# Editing a minibinder against a Paenibacillus cAMP-binding domain

The target is the cAMP-binding domain of CRP, or of a regulatory subunit of cAMP-dependent protein kinases, from Paenibacillus.

Target sequence: MNLEGVKSLKITLHKGEVLFHQGDTSAYLYRIVSGLFKVTHIHENGNVVMFNILYPGEVVPHHSLISPQEYRGTATALTECKVERILAKDWYEELEHNKDKAIEIARLLQEKIGFLHQRIDYMAIGTPAERLRLFQEWLTGYVPYEQVTELLTQEEIGQFIGVRRETVNRLLRQNSHEQM

Starting binder: SSKGMTEEEQEALGDLDEALQAGNADDAKEAINRIFDNLMEVAPDEDMDEDIRRAAKIVLEGLN

Here is the predicted structure of the unmutated complex.
Amino acid sequence: MNLEGVKSLKITLHKGEVLFHQGDTSAYLYRIVSGLFKVTHIHENGNVVMFNILYPGEVVPHHSLISPQEYRGTATALTECKVERILAKDWYEELEHNKDKAIEIARLLQEKIGFLHQRIDYMAIGTPAERLRLFQEWLTGYVPYEQVTELLTQEEIGQFIGVRRETVNRLLRQNSHEQM
Amino acid sequence: SSKGMTEEEQEALGDLDEALQAGNADDAKEAINRIFDNLMEVAPDEDMDEDIRRAAKIVLEGLN
């Protein structure tokens, strides 16, 4: 979603390229046109955790859409991606002068917060097998089914759905046997 | 209510909903900022084991 009167630059990223780095000043916002990104965070102890997947139609980072914030994670392309880069200051100036657009963005964020809590609720009550199946089904909206388990490591999948890597591995082996 | 949501976040979500219904952009912005300020906390919930509680905290941090 581009605001009327806000200029953007079209950028293509190849798989593995970084869109933005954790800790950098968020001078830009990005609208994802195509492709998927993972978002990782490096904790003080050196552990790297994957905590989000960004998909087409989003303007990111989400926490910076209303107010300037530092990037809290590193976004890395999982596929070939096309994005539109927007100067963050131009975005904030437009929201200041267009209260209807500010309301539209706030509704979008309300939806994203709701989706995030729904994901937590599923982790609390769903079985590991159900969580993996729902994750794979969601990603087939963006990539062919056979590529879903190749986009991320089993560790990263486990982090996203609240399942240990060993359990992800076991479940994926069981799925292969059932399909054969 | 959603598992792991603090009372502070729940109140801010209610304020956001009221602001959106009223079309009040300044109130909506304030509520959004309060939600993000409180997203980093996961309320105690005995039905969540430690691995799921840790994953929930990571998920909530992902909007930040």

All structures and binding effects described here are computed, not measured.

## Trial 1: p.Phe36Ile

With p.Phe36Ile, computed binding falls sharply, and no reliable complex emerges. In helix 2 of the starting binder, Phe36 rests against target His63 and Leu109. The smaller isoleucine may not span that space in this setting. The starting design remains the incumbent.

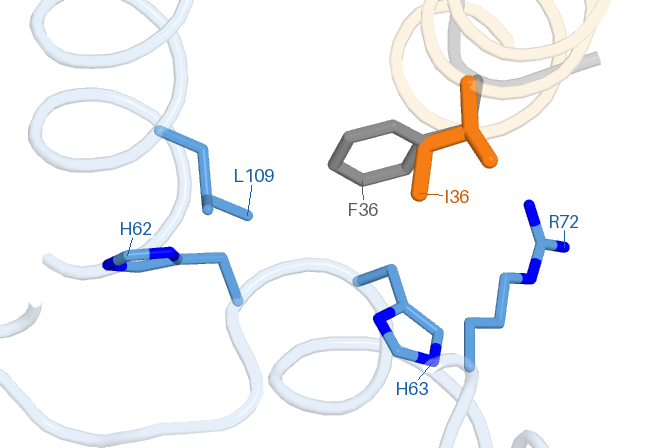
Binder p.Phe36Ile overlaid on the incumbent's pose near target His63 and Leu109, with the old side chain gray, the new one orange and target residues blue. Dashes in these pictures mark polar contacts in a single prediction; the text counts only contacts that most of the models share.

## Trial 2: p.Ala43Glu

The edit p.Ala43Glu is predicted to diminish binding and is discarded. Neither residue at this helix 2 position touches the target consistently. Elsewhere, binder Lys3 leaves target Ala124, and binder Leu63 loses its backbone-to-backbone hydrogen bond with target His63. The effect seems indirect, and its cause is unclear.

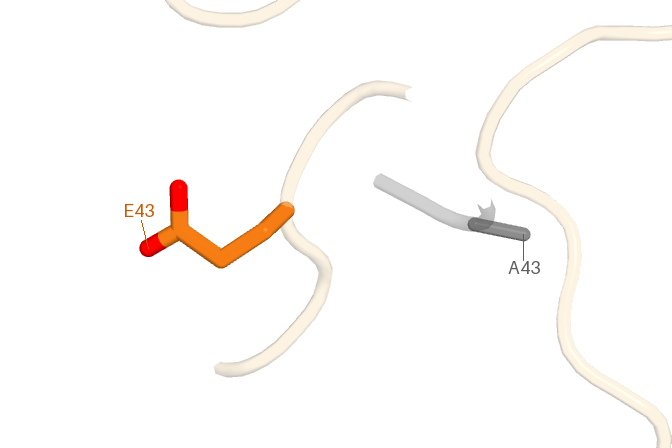
Binder p.Ala43Glu, with the old binder overlaid on the new pose and no target residue close enough to draw.

## Trial 3: p.Asn33Phe

Computed binding drops steeply with p.Asn33Phe, leaving the binder's placement uncertain. Asn33, in helix 2, hydrogen-bonds to Ser67 in a target loop. A phenyl ring cannot make that bond and may crowd the loop. The incumbent keeps asparagine.

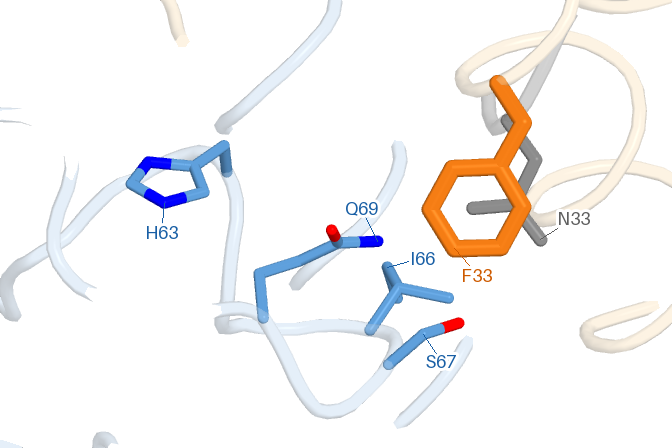
Binder p.Asn33Phe overlaid on the incumbent's pose near target Ile66 and Ser67.

## Trial 4: p.Ile32Phe

The edit p.Ile32Phe is predicted to be very damaging, with no trustworthy bound structure. Binder Ile32, also in helix 2, makes a hydrophobic contact with target Leu109. Phenylalanine is hydrophobic too, but its rigid ring is probably too bulky here. The incumbent stands.

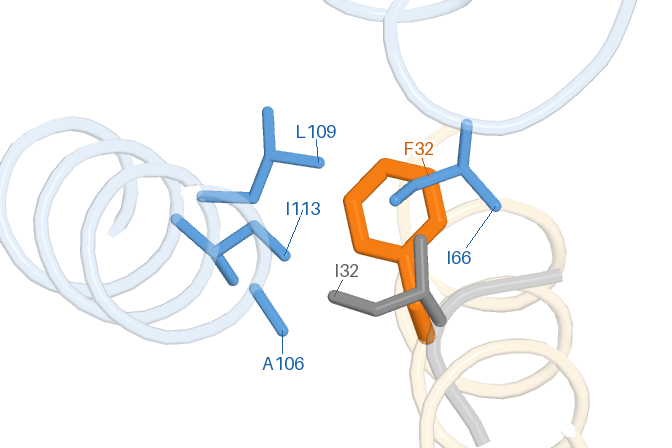
Binder p.Ile32Phe overlaid on the incumbent's pose near target Ala106 and Leu109.

## Trial 5: p.Ile32Leu

At the same position, p.Ile32Leu is predicted to be tolerated, with binding about unchanged. Leucine keeps the contact with target Leu109 and adds Ile66 and Ala106, while binder Leu60 loses touch with target Leu116. The site appears to accept an aliphatic side chain of this size. With no clear gain, the incumbent retains Ile32.

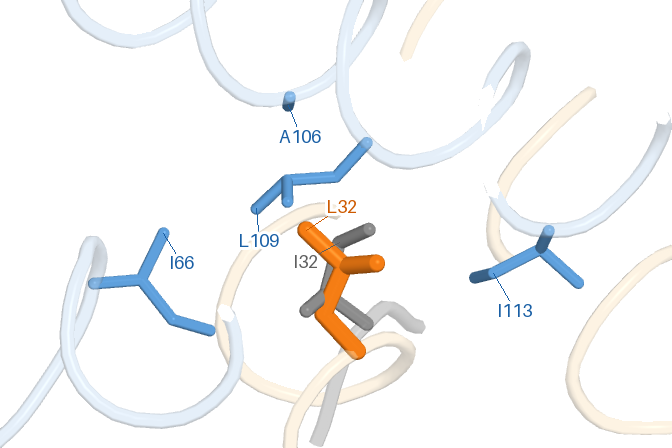
Binder p.Ile32Leu among target Ile66, Ala106, Leu109 and Ile113.

## Trial 6: p.Gly23Ala

The edit p.Gly23Ala is predicted to diminish binding severely, and the pose becomes unreliable. Binder Gly23 lies in the loop between helices 1 and 2 and only grazes target Ile103. That contact explains little, but the turn may need a backbone shape that glycine adopts most easily. Glycine stays.

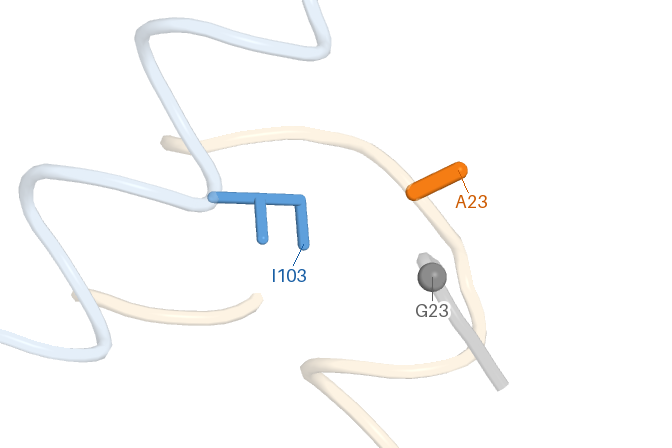
Binder p.Gly23Ala overlaid on the incumbent's pose beside target Ile103.

## Trial 7: p.Val59Leu

With p.Val59Leu, computed binding goes up. In binder helix 3, Val59 lies against target Leu116, Arg119, Ile120 and Met123. Leucine keeps Leu116 and Ile120 and trades the others for His117. Its longer reach may seat helix 3 better against this largely hydrophobic stretch of target helix. The variant becomes the incumbent.

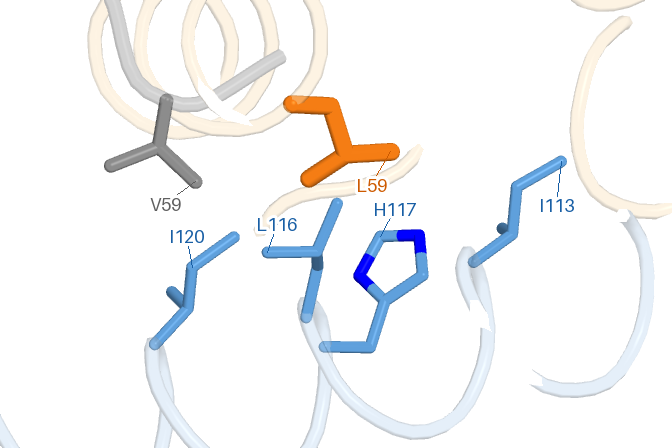
Binder p.Val59Leu near target Leu116, His117 and Ile120, with the old binder overlaid on the new pose.

## Trial 8: p.Ala25Gln

A large loss of binding is predicted for p.Ala25Gln, which yields no dependable pose. Ala25, early in binder helix 2, nestles against target Lys99 and Ile103. A methyl group suits close helix packing, whereas the longer, polar glutamine probably lacks room. The incumbent is unchanged.

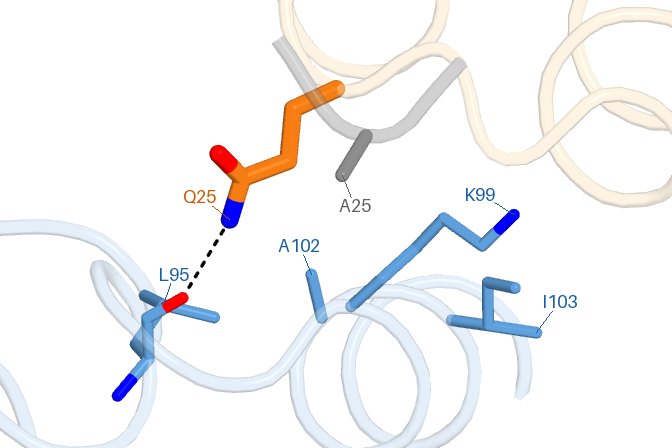
Binder p.Ala25Gln near target Lys99, Ala102 and Ile103.

## Trial 9: p.Gly23Ala/p.Asn64Asp

Under p.Gly23Ala/p.Asn64Asp, computed binding goes far down, and the complex cannot be placed with confidence. The binder's C-terminal Asn64 hydrogen-bonds to target His63 and leans on Arg72; aspartate would replace its amide with a negative charge. Because p.Gly23Ala alone was already very damaging in the earlier prediction, little can be concluded about aspartate. Neither edit is kept.

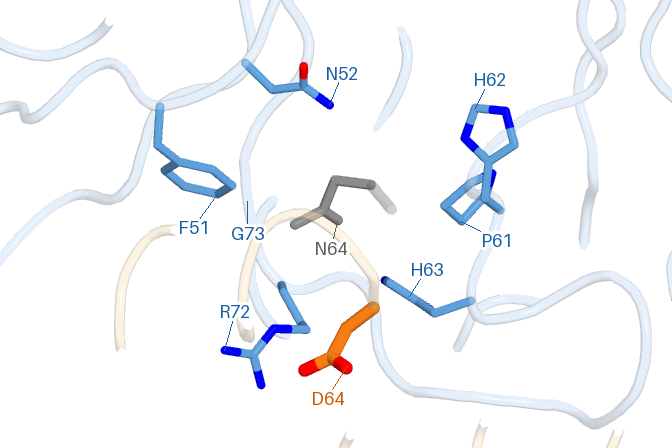
Binder p.Asn64Asp overlaid on the incumbent's pose near target His63 and Arg72.

## Trial 10: p.Ser2Tyr/p.Asn64Ser

Together, p.Ser2Tyr/p.Asn64Ser are predicted to boost binding. In the binder's N-terminal loop, neither the incumbent's Ser2 nor the new tyrosine holds a stable target contact. At the other end, Ser64 gives up asparagine's contacts with target His63 and Arg72 and settles against Phe51. The smaller residue may let the terminus fit better, but neither edit is tested alone, so the credit cannot be divided. Both enter the incumbent.

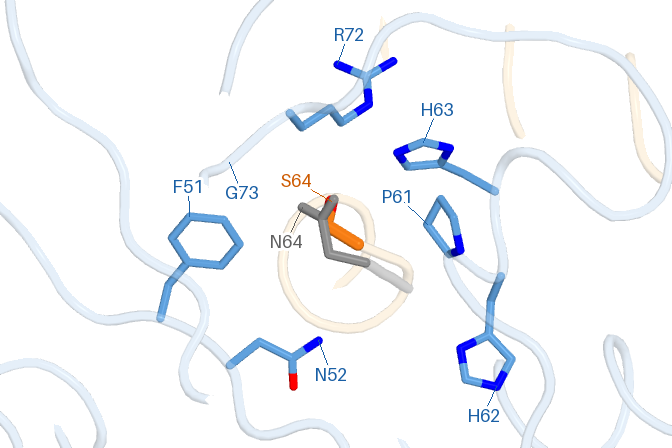
Binder p.Asn64Ser near target Phe51, His63 and Arg72.

## Trial 11: p.Leu20Phe

The edit p.Leu20Phe is predicted to be highly damaging, and no credible pose results. From binder helix 1, Leu20 fits among target Ile103, Ala106, Arg107 and Gln110. This niche on a target helix seems well filled already, so an aromatic ring may push the helices apart. Leucine is retained.

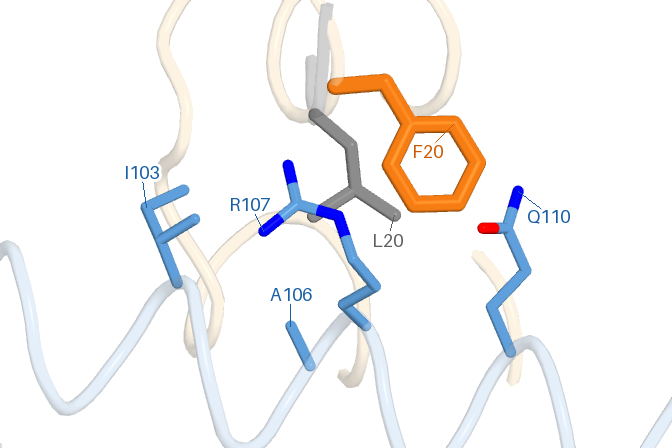
Binder p.Leu20Phe overlaid on the incumbent's pose among target Ile103, Ala106, Arg107 and Gln110.

## Trial 12: p.Glu9Arg/p.Leu63Arg

Computed binding plunges with p.Glu9Arg/p.Leu63Arg, and the binding mode is left unresolved. Binder Glu9, in helix 1, hydrogen-bonds to target His117. Binder Leu63, ending helix 3, contacts target His62, Ile113 and Leu116, and forms backbone hydrogen bonds with His62 and His63. One edit reverses a charge and the other brings charge to a hydrophobic contact, so either could be responsible. Both are dropped.

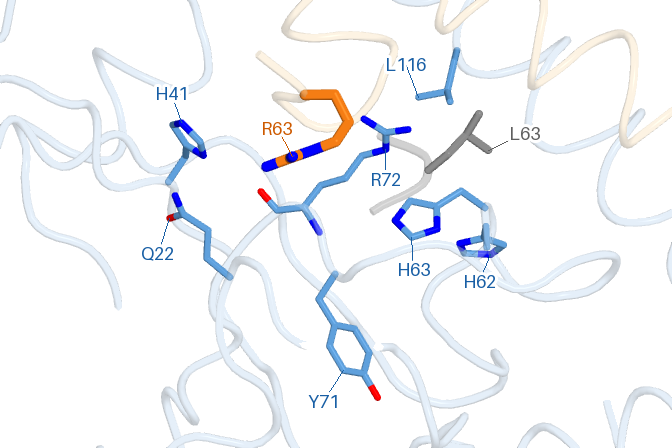
Binder p.Leu63Arg overlaid on the incumbent's pose near target His62, His63 and Leu116.

## Trial 13: p.Phe36Ile

Applied to the current incumbent, p.Phe36Ile is predicted to be advantageous and is carried forward. Binder Phe36 now touches only target His63, a contact that isoleucine preserves. Binder Leu63 gains packing against target His63, while binder Ile32 loses target Ala106.

In trial 1, where this edit sharply lowered computed binding, the ring also reached target Leu109. The edits accepted since then may have shifted the interface enough to make the ring dispensable. An edit's predicted effect can reverse with its background.

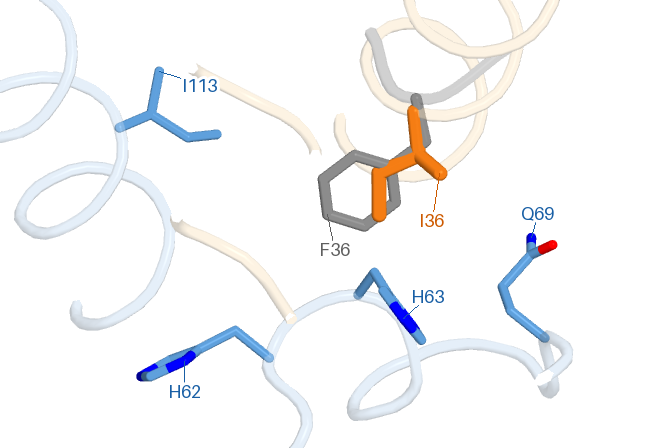
Binder p.Phe36Ile near target His62, His63, Gln69 and Ile113.

## Trial 14: p.Asp17Asn/p.Leu60Met

The pair p.Asp17Asn/p.Leu60Met is predicted to diminish binding greatly, leaving no convincing complex. Binder Asp17, in helix 1, hydrogen-bonds to target Gln110, and binder Leu60, in helix 3, now lies against target Arg72. Asparagine removes a charge and methionine adds flexibility, but these contacts do not explain so large a loss from conservative edits, or show which matters. The incumbent holds.

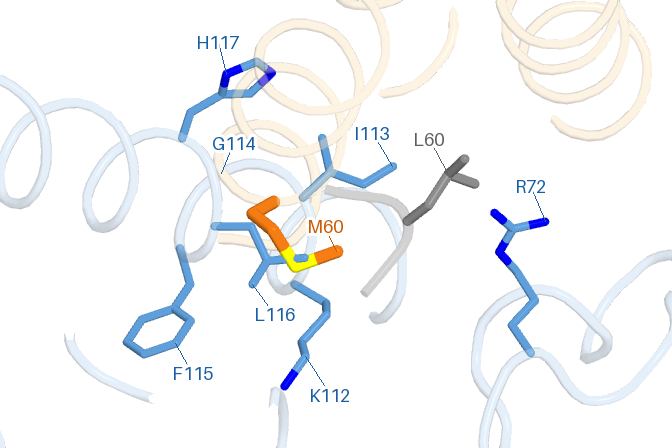
Binder p.Leu60Met overlaid on the incumbent's pose near target Arg72, Ile113 and Leu116.

## Trial 15: p.Ala55Ile

With p.Ala55Ile, computed binding goes down steeply and the pose is in doubt. Binder Ala55, in helix 3, sits against target Ile120. Isoleucine's branched bulk probably prevents such a close approach, so the incumbent keeps alanine.

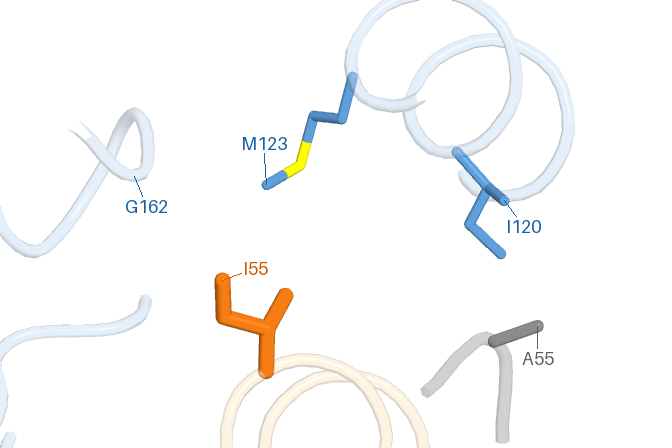
Binder p.Ala55Ile overlaid on the incumbent's pose near target Ile120 and Met123.

## The final design

The best design is the incumbent from trial 13, carrying p.Ser2Tyr/p.Phe36Ile/p.Val59Leu/p.Asn64Ser. Its predicted binding is far better than that of the starting binder, and its interface is modelled with confidence.

Final binder: SYKGMTEEEQEALGDLDEALQAGNADDAKEAINRIIDNLMEVAPDEDMDEDIRRAAKILLEGLS

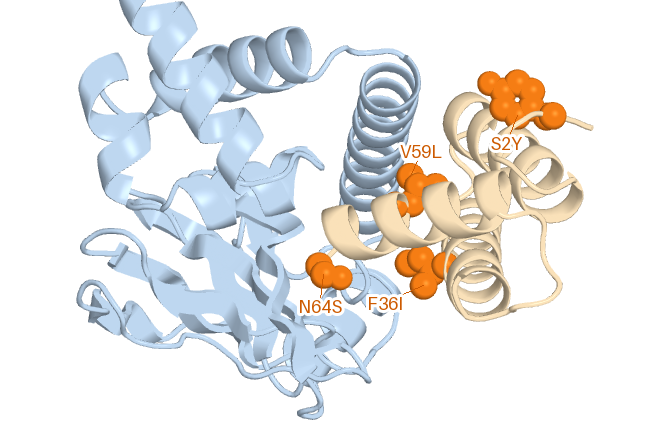
The final complex, with the target pale blue, the binder pale orange and side chains that differ from the start as orange spheres.

## What this target wants from a binder

The predictions favor aliphatic side chains of closely matched size along the target's helical surface from Ile103 to Ile120. On the binder, that means leucine at 20, isoleucine or leucine at 32, and leucine at 59. Binder Leu63 bridges this surface and the target's His62–His63 loop. Isoleucine at binder position 36 is favored only with the other accepted edits present, and Tyr2 and Ser64 are supported only as a pair.

The modelled interface also retains polar links from binder Glu9, Asp17, Asp26 and Asn33 to target His117, Gln110, Lys99 and Ser67, respectively. Of these binder residues, only Asn33 is tested alone.

Small residues are favored at binder Gly23, Ala25 and Ala55. The predictions argue against enlarging them, against phenylalanine at 20, 32 or 33, against glutamate at 43, and against placing arginine at both 9 and 63.